The target is toxin CcdB from Burkholderiales.

Target sequence: MARFDVYANPGKHATTTPYLLNVQSDLLDDLGSCVVIPLRRLSDFPNVKLSAHLTPVFEINGENYLLETPKLGAVPRRVLKHAVASLTHEHAKITAALDFLFHGY

Starting nanobody, numbered sequentially along the chain: QVQLVESGGGMVQPGGSLRLSCAASGFTFSSEAMSWVRRAPGKGPEWVSTIMELFDPISYADSVKGRFTISRDNAKNTLYLQMNSLKPEDTALYYCATENYYKPDGFDHWGQGTQVTVSS

Predicted complex (target, then binder):
Amino acid sequence: MARFDVYANPGKHATTTPYLLNVQSDLLDDLGSCVVIPLRRLSDFPNVKLSAHLTPVFEINGENYLLETPKLGAVPRRVLKHAVASLTHEHAKITAALDFLFHGY
Amino acid sequence: QVQLVESGGGMVQPGGSLRLSCAASGFTFSSEAMSWVRRAPGKGPEWVSTIMELFDPISYADSVKGRFTISRDNAKNTLYLQMNSLKPEDTALYYCATENYYKPDGFDHWGQGTQVTVSS
Repeated sequence: MARFDVYANPGKHATTTPYLLNVQSDLLDDLGSCVVIPLRRLSDFPNVKLSAHLTPVFEINGENYLLETPKLGAVPRRVLKHAVASLTHEHAKITAALDFLFHGY
Repeated sequence: QVQLVESGGGMVQPGGSLRLSCAASGFTFSSEAMSWVRRAPGKGPEWVSTIMELFDPISYADSVKGRFTISRDNAKNTLYLQMNSLKPEDTALYYCATENYYKPDGFDHWGQGTQVTVSS
């Protein structure tokens, strides 16, 4: 498990929240929990104004997903079983979204 | 004080079904991730499934995926495990447990367990 790994949600609710992004520092891997942000299909938001800064969009396996930065939360690490991608190459956009959430700029 | 009381175990033939329940008290049930863990004879604890409200993630051990269904009723403070297509290797003492967010392989609280025996 590494920071910015993307995990599939294998449960009955996978169509509502198909992916979770790990945004917790690797220096904190001794915790039983991991802070994640949900990734949802961009097509689910056809008529909503979106902040590219706060809620950036990423391509995962050929489809576009919105990072719902304000919906971050902690989950037990054991529920994150199936890493399907990494967004490490997008770290600057993800970090900027977190900075915008907590600082407002 | 946290209390977790499992029930619904019993003896069943291979291919049969059972529904386990876990009655919870002494904490805010709706805000906690809840797990089922089992201990087979001569073996250590084996995680079975976890359910939580946040992001609605549900996770299963590979050995039970497709056969077992975890659910919860927050109004009744009750956790459930529907077990279908039971096999002899599912024979174990089944516990419900709360997750420990500060220790990677730990659970905070456990019930006393309910015995499931699958035999011909």

All structures and outcomes here are computed, so better and worse refer to predictions rather than measured affinities.

The first trial makes the replacement K103→T in the binder's CDR3 loop, and the target is predicted to find the variant a looser partner. K103 only grazes the target's D30, L31 and G32, yet with threonine the binder cannot be placed reliably. Losing a positive charge near D30 may matter. The starting design remains the reference, the best design so far, on which each new trial builds.

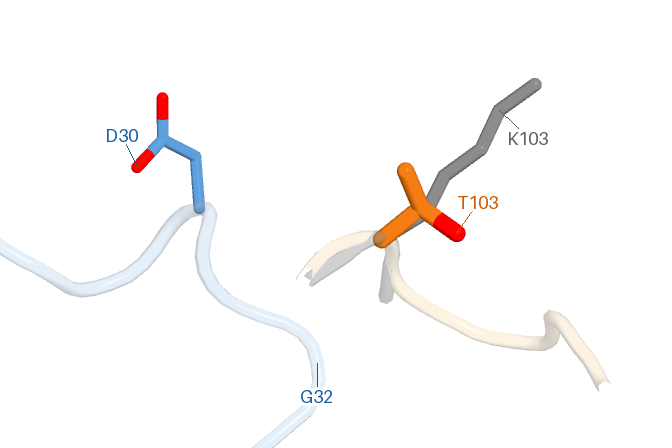
K103→T beside target D30 and G32, with the old side chain in gray, the new one in orange and target residues in blue. Throughout, dashed lines are the polar contacts of just the one model drawn; the discussion ignores those that don't recur across predictions.

With Y102→H, one position earlier in CDR3, predicted binding worsens. The tyrosine lightly brushes the same target stretch, D30 to G32, and the histidine variant has no dependable bound arrangement. Such faint contacts don't explain the loss. Y102 stays.

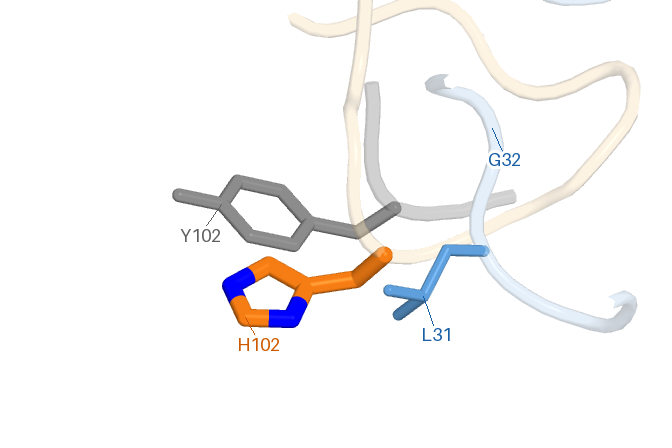
Y102→H with target L31 and G32.

Comparing F107→Q in CDR3 against the reference, the predicted advantage goes to the reference. F107 rests against the target's R78, while the glutamine variant's position on the target is uncertain. An aromatic ring suits arginine's flat, positively charged end, and a flexible polar amide is probably a poor substitute.

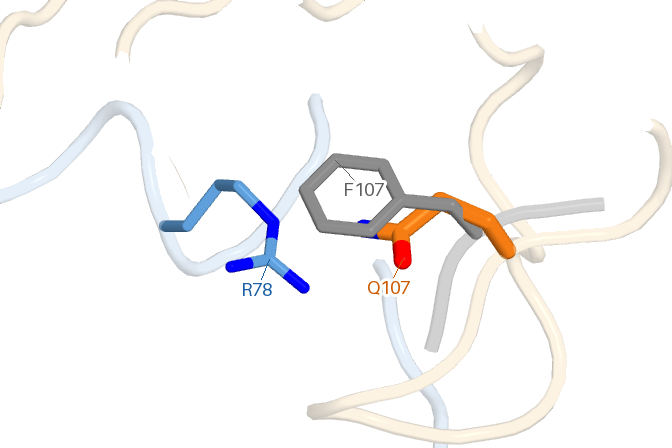
F107→Q with target R78.

With P104→E installed in CDR3, the nanobody is expected to be a roughly equivalent binder. Proline sits against the target's D30 and L31, whereas glutamate only skims the loop from D29 to G32. Neither the lighter contact nor an acid near the target's aspartates seems to cost much. The reference keeps its proline.

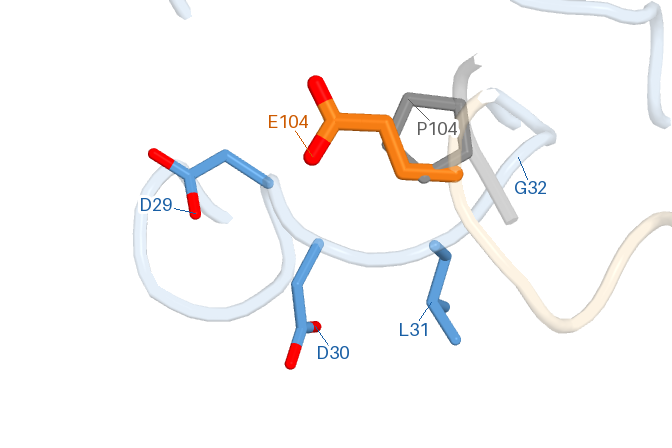
P104→E with target D29, D30, L31 and G32.

The binder bearing E99→W in CDR3 is predicted to stick less well than the reference. E99 lies against the target's P76 and R78 and forms a salt bridge, a pairing of opposite charges, with that arginine. With tryptophan, no convincing complex emerges. The large neutral ring cannot preserve the charge pair and may also be hard to accommodate.

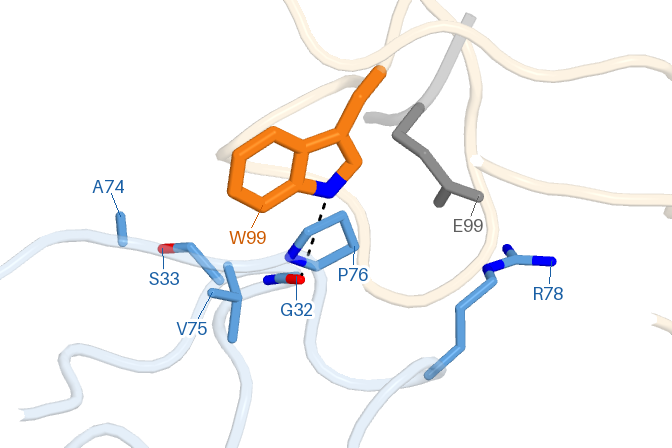
E99→W with target G32, S33, A74, V75, P76 and R78.

If E99→R goes in instead, the target is expected to find the binder a looser partner. The placement is again unreliable, and a positive side chain now replaces the one that paired with target R78. Since both tryptophan and arginine fall short, the simplest inference is that the glutamate's salt bridge matters. E99 is retained.

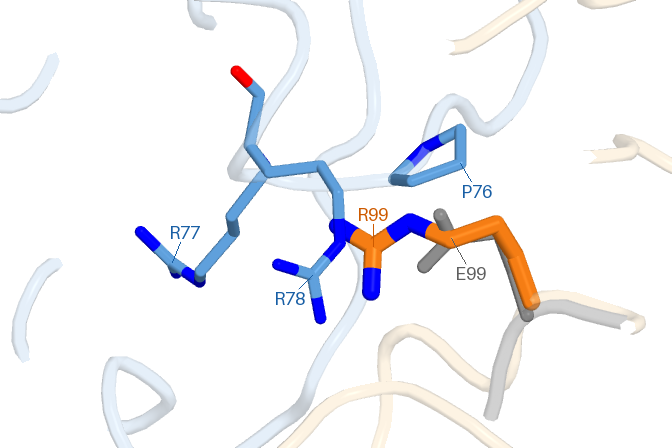
E99→R, with the variant laid onto the earlier design's pose, beside target P76, R77 and R78.

Predicted binding improves with P104→K. Where proline leans on the target's D30 and L31, lysine keeps the contact with D30 and adds a hydrogen bond between their backbones. Elsewhere, binder M52 loses its contact with target V75. Removing proline frees a backbone NH and relaxes the loop, but glutamate does that too and only ties. Lysine's positive charge near the target's acidic D29 and D30 may make the difference, although no salt bridge appears. This variant becomes the reference.

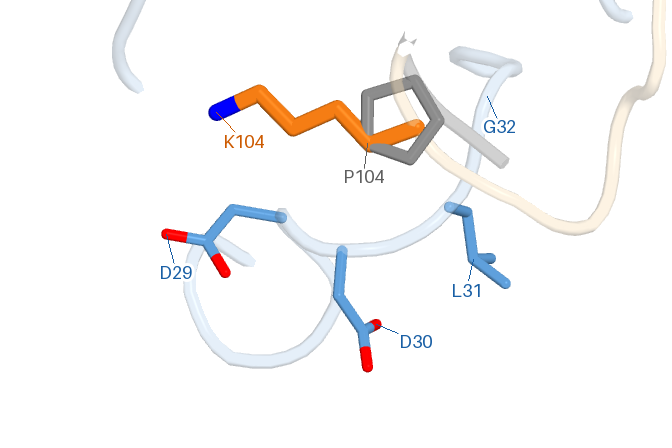
P104→K with target D29, D30, L31 and G32.

Between I58→L in CDR2 and the new reference, the computed advantage lies with the reference. There, isoleucine just brushes the target's P10, while leucine settles against G11. The closer contact doesn't account for the poorer result, though moving the side chain's branch point might disturb the binder's own shape. I58 stays.

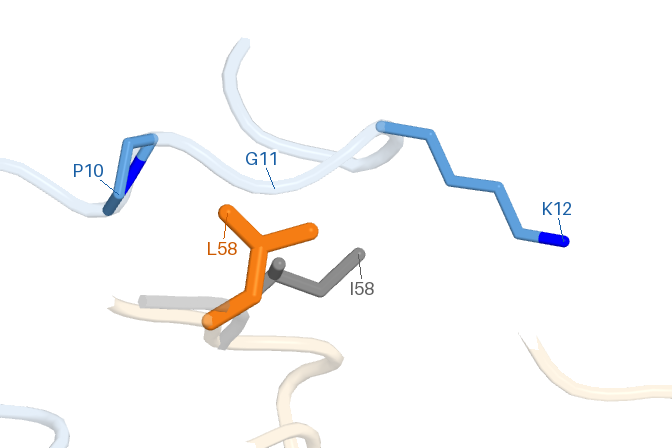
I58→L with target P10, G11 and K12.

With N100→I in CDR3, the nanobody is predicted to be a far inferior binder. N100 hardly reaches the target's G32, yet the isoleucine variant has no well-defined place on the target. Direct contact cannot explain so large a drop. Perhaps the small polar asparagine shapes the loop that positions its binder neighbors, E99 and Y101. The replacement is dropped.

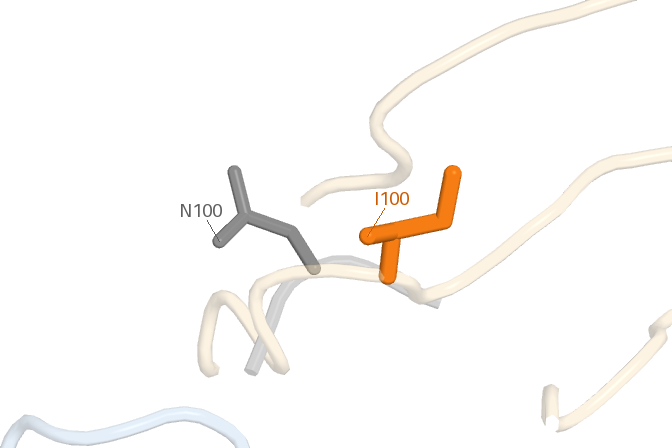
N100→I, with the variant laid onto the earlier design's pose and no target residue close enough to be drawn.

The binder carrying F55→V in CDR2 is modelled as sticking far worse than the reference. F55 nestles among the target's L20, V36, P38, G73 and V75, and its backbone hydrogen-bonds to N9. The valine variant yields no trustworthy complex. Valine is hydrophobic too, but probably much too short to fill this nonpolar patch, and F55 remains.

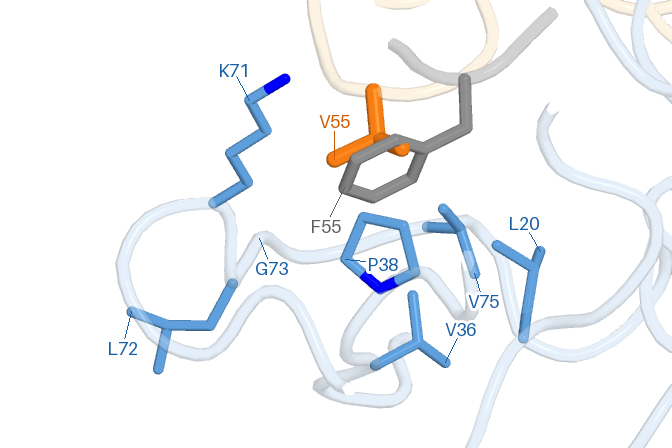
F55→V with target L20, V36, P38, K71, L72, G73 and V75.

Put P57→I into CDR2, and the target is predicted to find the binder a far tighter partner. Proline rests only on the target's V79, whereas isoleucine reaches P10 and V75 as well. Binder M52 regains its contact with target V75, although binder S59 loses a hydrogen bond to the backbone of target R78. The gain plausibly comes from covering more of the hydrophobic surface beside the binder's F55. The reference now carries both I57 and K104.

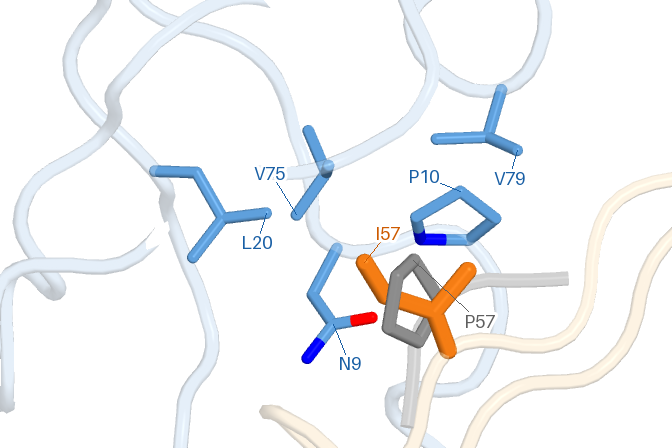
P57→I with target N9, P10, L20, V75 and V79.

With A33→M in CDR1, computed binding worsens sharply. Alanine makes only glancing contact with the target's P76, and methionine presses against it. That looks like a gain on paper, but the binder's M52, E99 and Y101 already gather around this proline, so a long side chain may crowd them. A33 is kept.

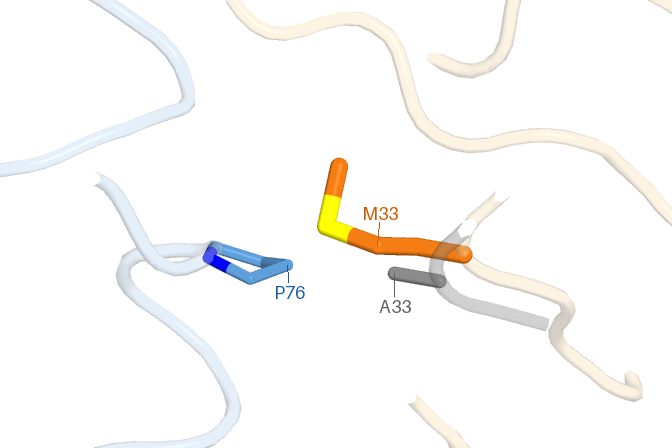
A33→M with target P76.

Setting D56→G in CDR2 against the reference gives the predicted advantage to the variant. Aspartate scarcely meets the target's G11. With glycine, the binder's backbone hydrogen-bonds to the backbone of target K12 and also to H13. Glycine allows backbone angles that other residues resist, which probably lets the turn fit this target loop. G56 joins I57 and K104 in the reference.

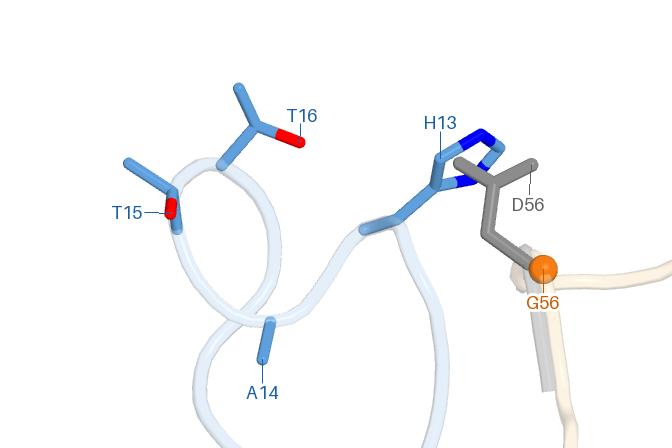
D56→G with target H13, A14, T15 and T16.

Once L54→R is installed in CDR2, the nanobody is expected to be an inferior binder. Leucine lies against the target's G73, and arginine trades that contact for a hydrogen bond to the backbone of L72. Binder G56 also loses its backbone bond with target K12. The new polar contact apparently fails to repay these losses, and L54 stays.

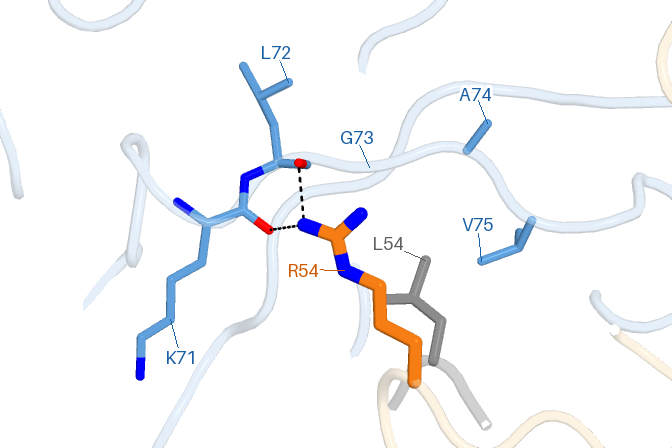
L54→R with target K71, L72, G73, A74 and V75.

The binder bearing M52→S in CDR2 is predicted to hold the target less well than the reference. Methionine spans the target's V75 and P76, while serine makes no lasting contact. Binder S59 also loses a hydrogen bond to the backbone of target V79. A short polar side chain likely leaves this nonpolar surface uncovered, and the reference keeps M52.

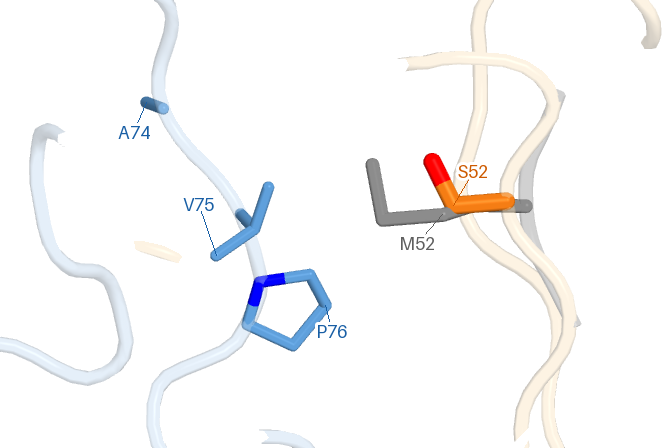
M52→S with target A74, V75 and P76.

With I58→T, predicted binding holds about level. In the current reference, isoleucine rests against the target's K12, whereas threonine only skims P10, G11 and K12. Threonine and isoleucine both branch at the first side-chain carbon, unlike leucine, so shape may count for more than hydrophobicity here, although leucine was tried on an earlier reference. The reference is unchanged.

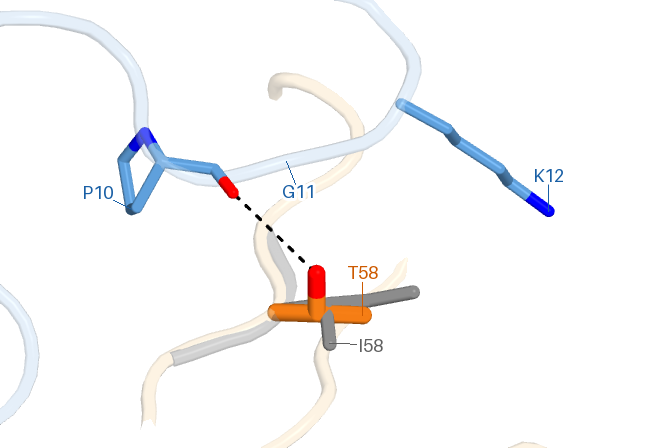
I58→T with target P10, G11 and K12.

The best design overall combines D56→G, P57→I and P104→K. It is predicted to bind far better than the starting nanobody, and its interface is modelled with confidence.

Final sequence: QVQLVESGGGMVQPGGSLRLSCAASGFTFSSEAMSWVRRAPGKGPEWVSTIMELFGIISYADSVKGRFTISRDNAKNTLYLQMNSLKPEDTALYYCATENYYKKDGFDHWGQGTQVTVSS

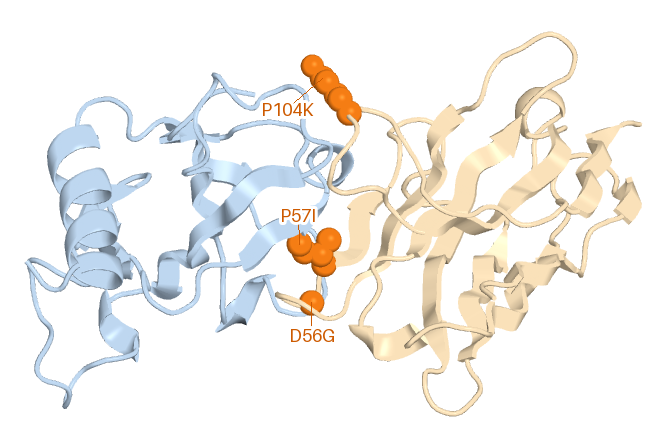
The whole final complex, with the target in pale blue, the binder in pale orange and the side chains that differ from the start as orange spheres.

The predictions favor a binder whose CDR2 covers the target's hydrophobic surface around L20, V36, P38, V75, P76 and V79. That means a large aromatic ring at binder position 55, a branched hydrophobic side chain at 57, and nonpolar reach at 52 and 54. Glycine at 56 suits backbone hydrogen bonding to the target's K12 and H13, while position 58 accepts either isoleucine or threonine.

In CDR3, the predictions favor an acid at 99 and an aromatic ring at 107 to meet the target's R78, along with lysine at 104 beside the target's D30. Binder Y101 bonds through its backbone to target G32 and S33, and framework residues W47 and D62 engage target R78 and K81 respectively, though no trial tests these positions.

The changes to avoid, by these predictions, are shrinking the binder's F55 or M52, adding bulk at A33, removing the acid at 99, and placing arginine at 54 or leucine at 58. The binder's N100, Y102 and K103 also deserve caution: they make little contact with the target, yet the replacement tried at each weakens predicted binding.